Researcher: What is the target, and where does the binder sit on it?

Modeller: It is an antibiotic biosynthesis monooxygenase from an Alphaproteobacteria bacterium, and the sequence may be only one domain of the protein. The binder is a nanobody. The modelled site combines helix residues A78, K79, K88 and D89, strand residues E21 and V92 to V96, and loop residues G80, M82, N85, T86 and I91. It is rich in positive charge, from K79, K88, R94 and K95, with greasy patches at I91 and V92.

Researcher: Here are the two sequences, each numbered sequentially from its first residue.
Target: MPKIIEKGTPMSQVMIVVEFETKPEHRSQFIDLMREHAERSRRDDGCLQFDLMLPKDDDKHVFLVEKWRDQEALEAHAKGPMPGNTYKDWIVGRKVARGAPAD
Starting nanobody: QVQLAETGGGLVQPGGARTLSCAASESVSSMVSMGWYRQAPGKPRELVAEIRRGGALFYGDSLKGRFTISRDNAANTVNLQMNNLAPEDTALYYCNALASRGSWEYFYWGQGTQVTVSS

Researcher: How does the starting nanobody hold on?

Modeller: Mostly through CDR3. W104 lies across target E19, E21, G93, R94 and K95. E105 pairs with R94 by charge and by a backbone-to-backbone hydrogen bond, Y106 rests on V92, and F107 covers K88 and I91. In CDR2, E50 forms a salt bridge with K88 and F58 sits against K79. From the framework, R45 forms a salt bridge with D89. All of this, including every outcome below, is computed; no experiment has tested it.

Researcher: The first design carries W104F. The tryptophan has that broad CDR3 contact with E19, E21, G93, R94 and K95. What does phenylalanine do?

Modeller: Predicted affinity falls, so the starting nanobody remains the working design. The variant's placement is too uncertain to read new contacts. A likely reason is size: phenylalanine is still aromatic but offers less surface than tryptophan.

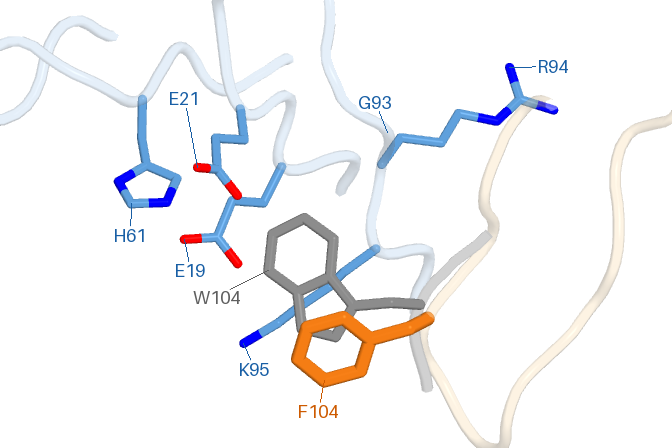
W104F, with the old side chain in gray, the new one in orange and target residues including E19, E21, R94 and K95 in blue. Throughout, dashed lines are the polar contacts of just the one model drawn; the description keeps to bonds found in a majority of the models.

Researcher: Next is F58N+W104Y. F58, in CDR2, touches K79 on the target, and W104 makes the contact just described.

Modeller: This one comes out far behind in the prediction and is dropped. Neither new side chain has a dependable position. Asparagine is small and polar where a large ring had been, which probably costs contact at K79, but the two mutations came together and their shares can't be separated.

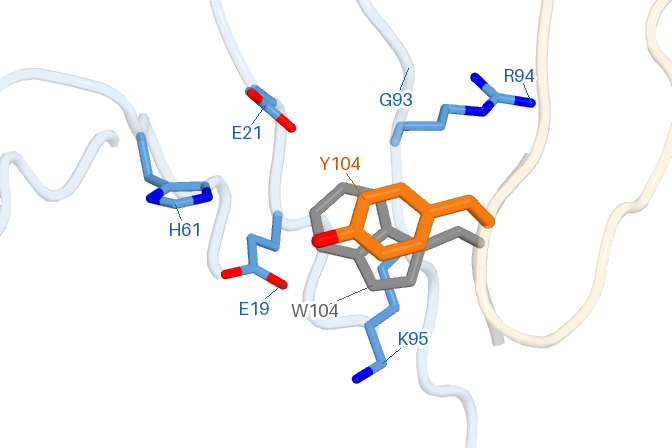
W104Y beside target residues E19, E21, G93, R94 and K95.

Researcher: And W104T alone, replacing the ring with a short, polar side chain?

Modeller: The modelled interaction gets weaker, and the working design stays as it was. No reliable pose shows what T104 touches. Threonine is simply too small to cover the same stretch of target, which is the probable cause.

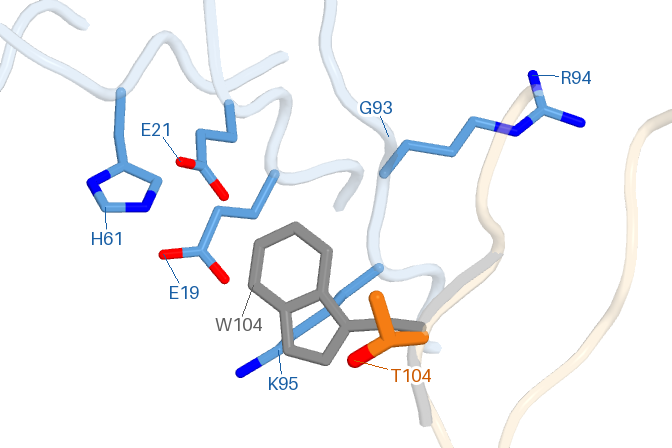
W104T beside target residues E19, E21, G93, R94 and K95.

Researcher: The fourth design is N96Q+F107R, both in CDR3. N96 only grazes K88, while F107 covers K88 and I91.

Modeller: The predicted effect is strongly negative, so neither mutation is kept. The new contacts can't be read with confidence. Arginine brings positive charge towards K88, which is also positive, and gives up a greasy ring near I91. That may explain much of the loss, though N96Q could contribute.

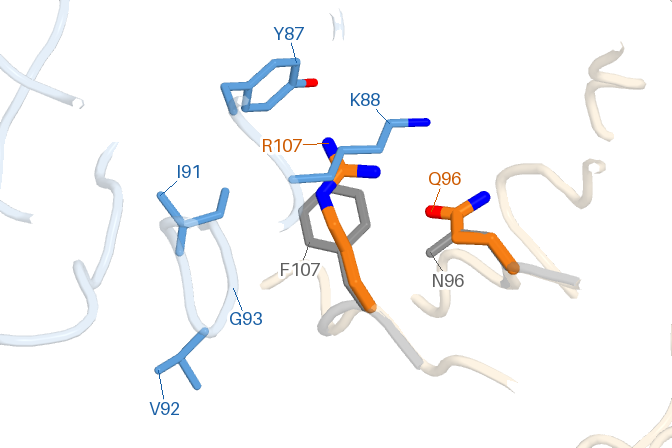
F107R and N96Q, laid onto the earlier design's pose, near target residues K88, I91 and V92.

Researcher: Now Y106D. Y106 is the CDR3 residue resting on V92.

Modeller: Predicted affinity is lower, and Y106 stays. The aspartate has no trustworthy placement. Its negative charge might seem welcome on such a positive surface, but its immediate neighbour is greasy V92, and a short, charged side chain probably covers that poorly.

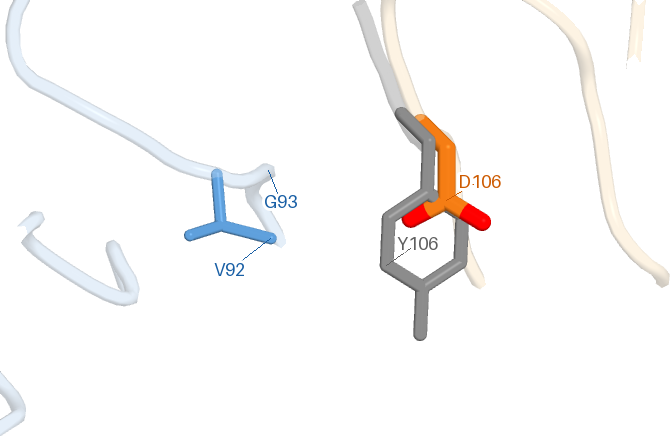
Y106D, laid onto the earlier design's pose, near target residues V92 and G93.

Researcher: What about Y106S, at the same spot against V92 but without a charge?

Modeller: It too falls behind the working design in the prediction, which therefore doesn't change. Again the pose is unclear. Serine has very little surface to offer V92, so lost packing is the simplest inference.

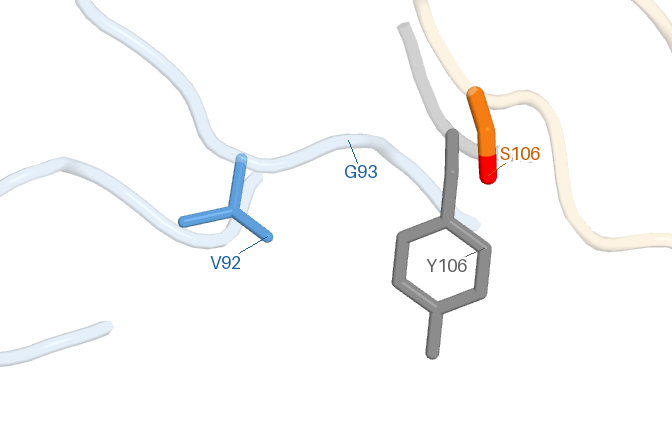
Y106S near target residues V92 and G93.

Researcher: Then F58M+W104F. As before, F58 touches K79 and W104 spans E19 to K95.

Modeller: Predicted affinity drops sharply, and both original residues are retained. The model doesn't settle where M58 or F104 goes. W104F was already unfavorable alone in this same background, and the pair fares worse still, so F58M probably adds a cost. Methionine is greasy but lacks the flat aromatic ring.

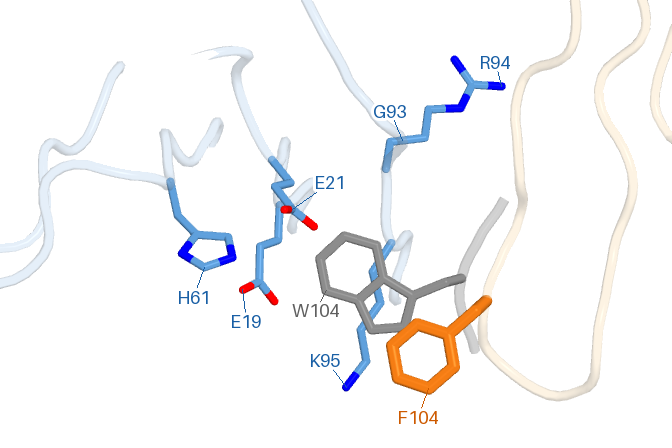
W104F from the paired design, laid onto the earlier design's pose, near target residues E19, E21, R94 and K95.

Researcher: The eighth design is S33D+Y106R. S33, in CDR1, has no steady contact with the target; Y106 has V92.

Modeller: This pair comes out ahead in the prediction, and both mutations enter the working design. R106 still packs against V92, and D33 just reaches R94. Elsewhere, R52 gains a hydrogen bond to the backbone of A78, N96 gains one to K88, and F107 extends to G93. An acid at 33 suits this positive surface, and arginine's long chain can still cover V92. Which mutation matters more is unknown.

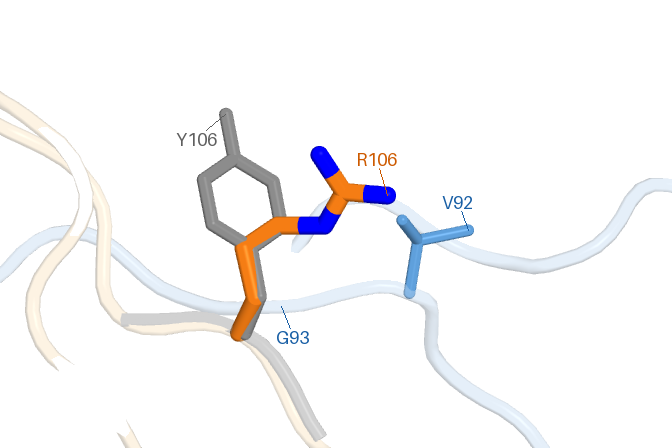
Y106R near target residues V92 and G93.

Researcher: From there, R52K+L98F. R52, in CDR2, has its side chain hydrogen-bonded to the backbone of A78, and L98, in CDR3, lightly touches R94.

Modeller: The modelled interaction weakens, so neither mutation goes forward. Both new side chains lack a confident position. Lysine keeps the positive charge but has a different end group, and phenylalanine is bulkier than leucine; either change could be responsible.

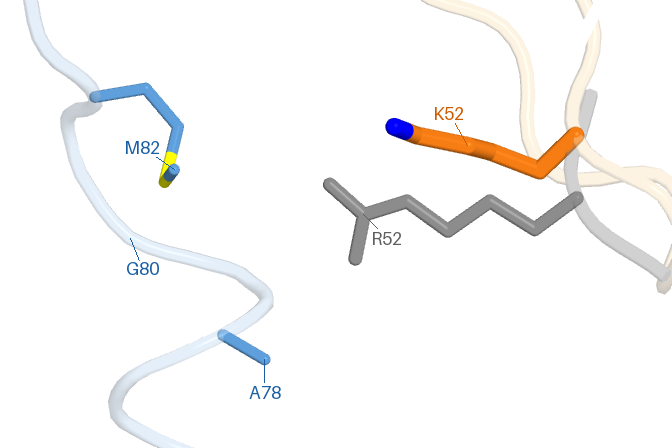
R52K near target residues A78, G80 and M82.

Researcher: Next, W104F+F107I in the working design with D33 and R106. W104 still spans E19, E21, G93, R94 and K95. F107 touches Y87, K88, I91 and G93, and its backbone hydrogen-bonds with V92.

Modeller: Predicted affinity rises by a large margin, and both mutations are adopted. F104 packs on E21, V92, G93, R94 and K95. I107 keeps K88, I91 and the backbone bond to V92. D33 now forms a salt bridge with K88, although Y37 loses its hydrogen bond to K88 and S103 its packing on K95. W104F alone was unfavorable in the starting nanobody, so its value seems to depend on its surroundings. The smaller side chains may let the loop settle differently, but the credit can't be divided.

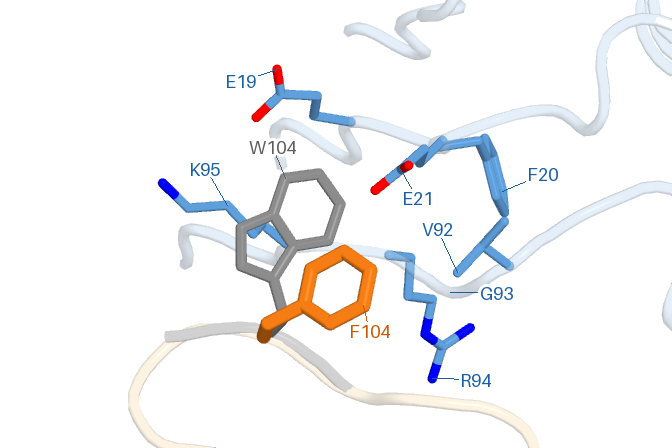
W104F near target residues E21, V92, G93, R94 and K95.

Researcher: D33E+F104L follows. D33 holds K88 by charge, and F104 has the broad packing you just described.

Modeller: This design ends up far behind in the prediction, and the working design stands. E33 keeps the salt bridge to K88, but L104 packs only on K95. S103 picks up a backbone-to-backbone hydrogen bond with V96, evidently not enough to compensate. The shrunken contact at 104 is the likelier problem, though the longer acid isn't cleared.

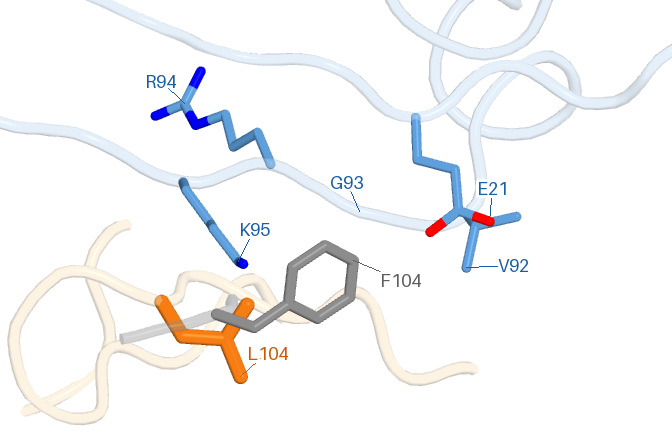
F104L near target residues E21, V92, G93, R94 and K95.

Researcher: How about F58Y+R106H? F58 now packs on M82, and R106 only brushes V92 and G93.

Modeller: Predicted affinity is lower, so F58 and R106 remain. Y58 lightly touches A78 and K79 instead of packing on M82, while H106 brushes the same two residues as before. Tyrosine's added polarity may suit greasy M82 less well, but the pair doesn't isolate the cause.

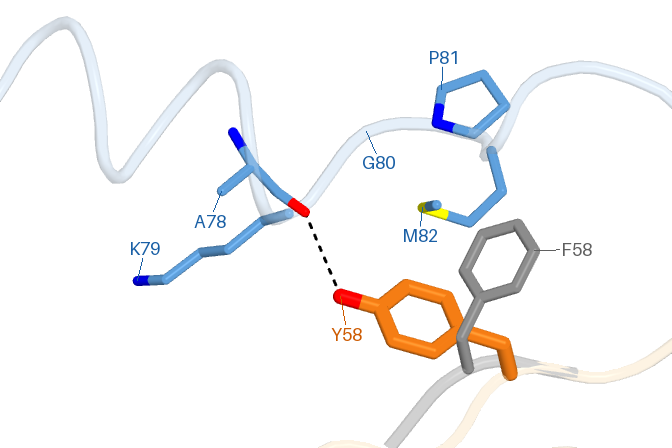
F58Y near target residues A78, K79, G80 and M82.

Researcher: F104H is a single mutation, replacing the phenylalanine that packs on E21, V92, G93, R94 and K95.

Modeller: The predicted effect is strongly negative, and F104 stays. H104 keeps only K95, and Y37 loses its packing on K88, while S103 gains the backbone bond to V96. Histidine is still aromatic, but it is more polar and can carry positive charge, a poor match beside R94 and K95.

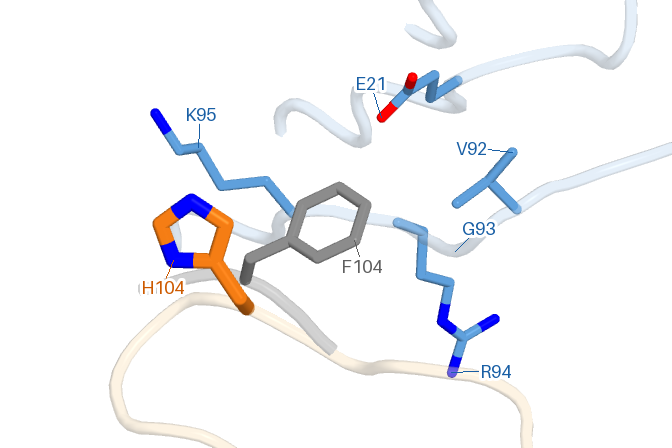
F104H near target residues E21, V92, G93, R94 and K95.

Researcher: Now F104D+E105L. Alongside F104's packing, E105 has a salt bridge, packing and a backbone hydrogen bond, all with R94.

Modeller: The modelled interaction becomes much weaker, and both mutations are rejected. No dependable contacts can be assigned. The design removes the ring at 104 and the acid facing R94 together; losing that charge pair is a plausible part of the cost.

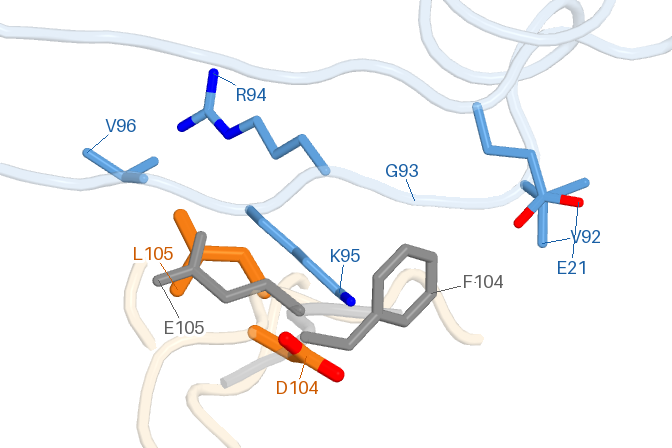
F104D and E105L near target residues E21, R94, K95 and V96.

Researcher: R52K on its own, then. R52 still hydrogen-bonds to the backbone of A78.

Modeller: Predicted affinity is essentially unchanged, and the working design keeps R52. K52 has no steady contact with the target, so the lost hydrogen bond seems to count for little. That makes L98F the likelier culprit in the earlier pair, with the caution that the background has since changed.

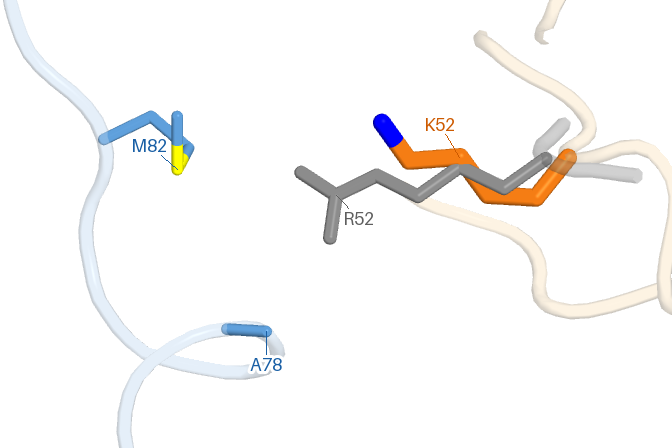
R52K near target residues A78 and M82.

Researcher: The next design is F104V+R106H. F104 has its broad packing, and R106 its light touch on V92 and G93.

Modeller: It falls far behind in the prediction and isn't carried forward. V104 packs only on K95, H106 has no steady contact, and I107 loses its backbone bond to V92, despite a new one between S103 and V96. Valine is greasy but small, which fits the shrunken contact, though R106H may share the blame.

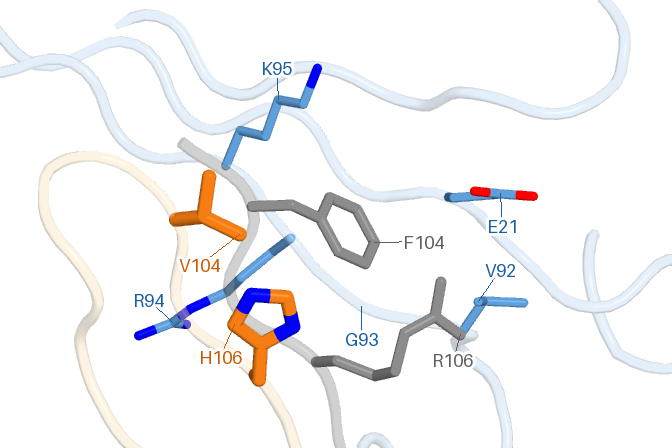
F104V and R106H near target residues E21, V92, G93, R94 and K95.

Researcher: S100P is also in CDR3, but S100 has no steady contact with the target. What happens there?

Modeller: Predicted affinity is higher, and P100 joins the working design. It doesn't touch the target steadily either, so the contacts don't explain the gain. Proline stiffens a backbone, and a loop held closer to its binding shape is one possibility.

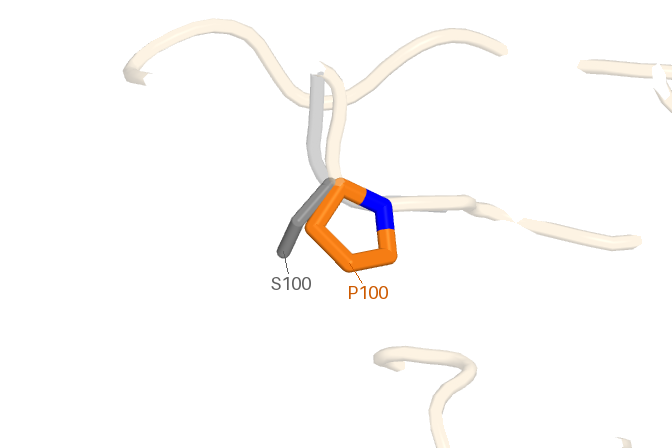
S100P, with no target residue close enough to be drawn.

Researcher: The last design is S103L+I107L. S103 grazes R94 and K95; I107 packs on K88 and I91 and has the backbone bond to V92.

Modeller: This one comes out behind, so S103 and I107 stay. L107 keeps all of I107's listed contacts, and L103 even adds a light touch on V96. The contacts therefore don't account for the loss.

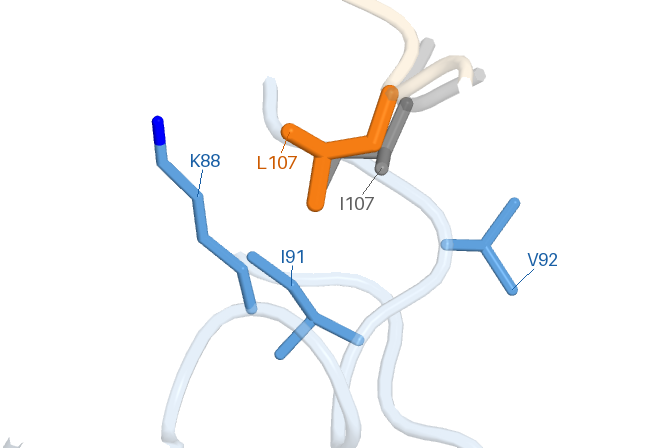
I107L near target residues K88, I91 and V92.

Researcher: So which design finishes best?

Modeller: The one carrying S33D, W104F, Y106R, F107I and S100P. Its predicted affinity is far above that of the starting nanobody, and its modelled interface is confident.
Final nanobody: QVQLAETGGGLVQPGGARTLSCAASESVSSMVDMGWYRQAPGKPRELVAEIRRGGALFYGDSLKGRFTISRDNAANTVNLQMNNLAPEDTALYYCNALAPRGSFERIYWGQGTQVTVSS

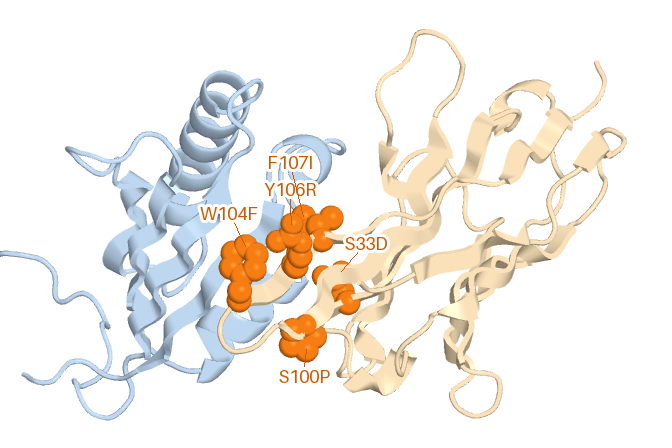
The whole final complex, with the target in pale blue, the binder in pale orange and the side chains that differ from the start as orange spheres.

Researcher: What does this target want from a binder?

Modeller: The predictions favor a greasy aromatic at 104, in the middle of CDR3, lying across E21, V92, G93, R94 and K95. Tryptophan suits the starting loop, and phenylalanine suits the final one. Threonine and histidine lose when tried alone, and leucine, valine and aspartate appear only in losing pairs.

Acids suit the positive patches: D33 and E50 facing K88, and E105 facing R94. The one design without E105 does much worse, but it also changes 104. Charge alone isn't enough, since aspartate fails at 106, beside V92. Arginine is favored there, though it arrived together with D33; serine loses too.

At 107, keep a greasy side chain against K88 and I91. Isoleucine belongs to the best design, while arginine and leucine each appear in a losing pair. At 58, phenylalanine is the safe choice, as asparagine, methionine and tyrosine all sit in losing pairs. Position 52 tolerates lysine in place of arginine.

Finally, look beyond direct contacts. P100 helps in the prediction without touching the target, and W104F changes from unfavorable alone to part of a large gain in another background. A mutation is best judged in the loop that will carry it.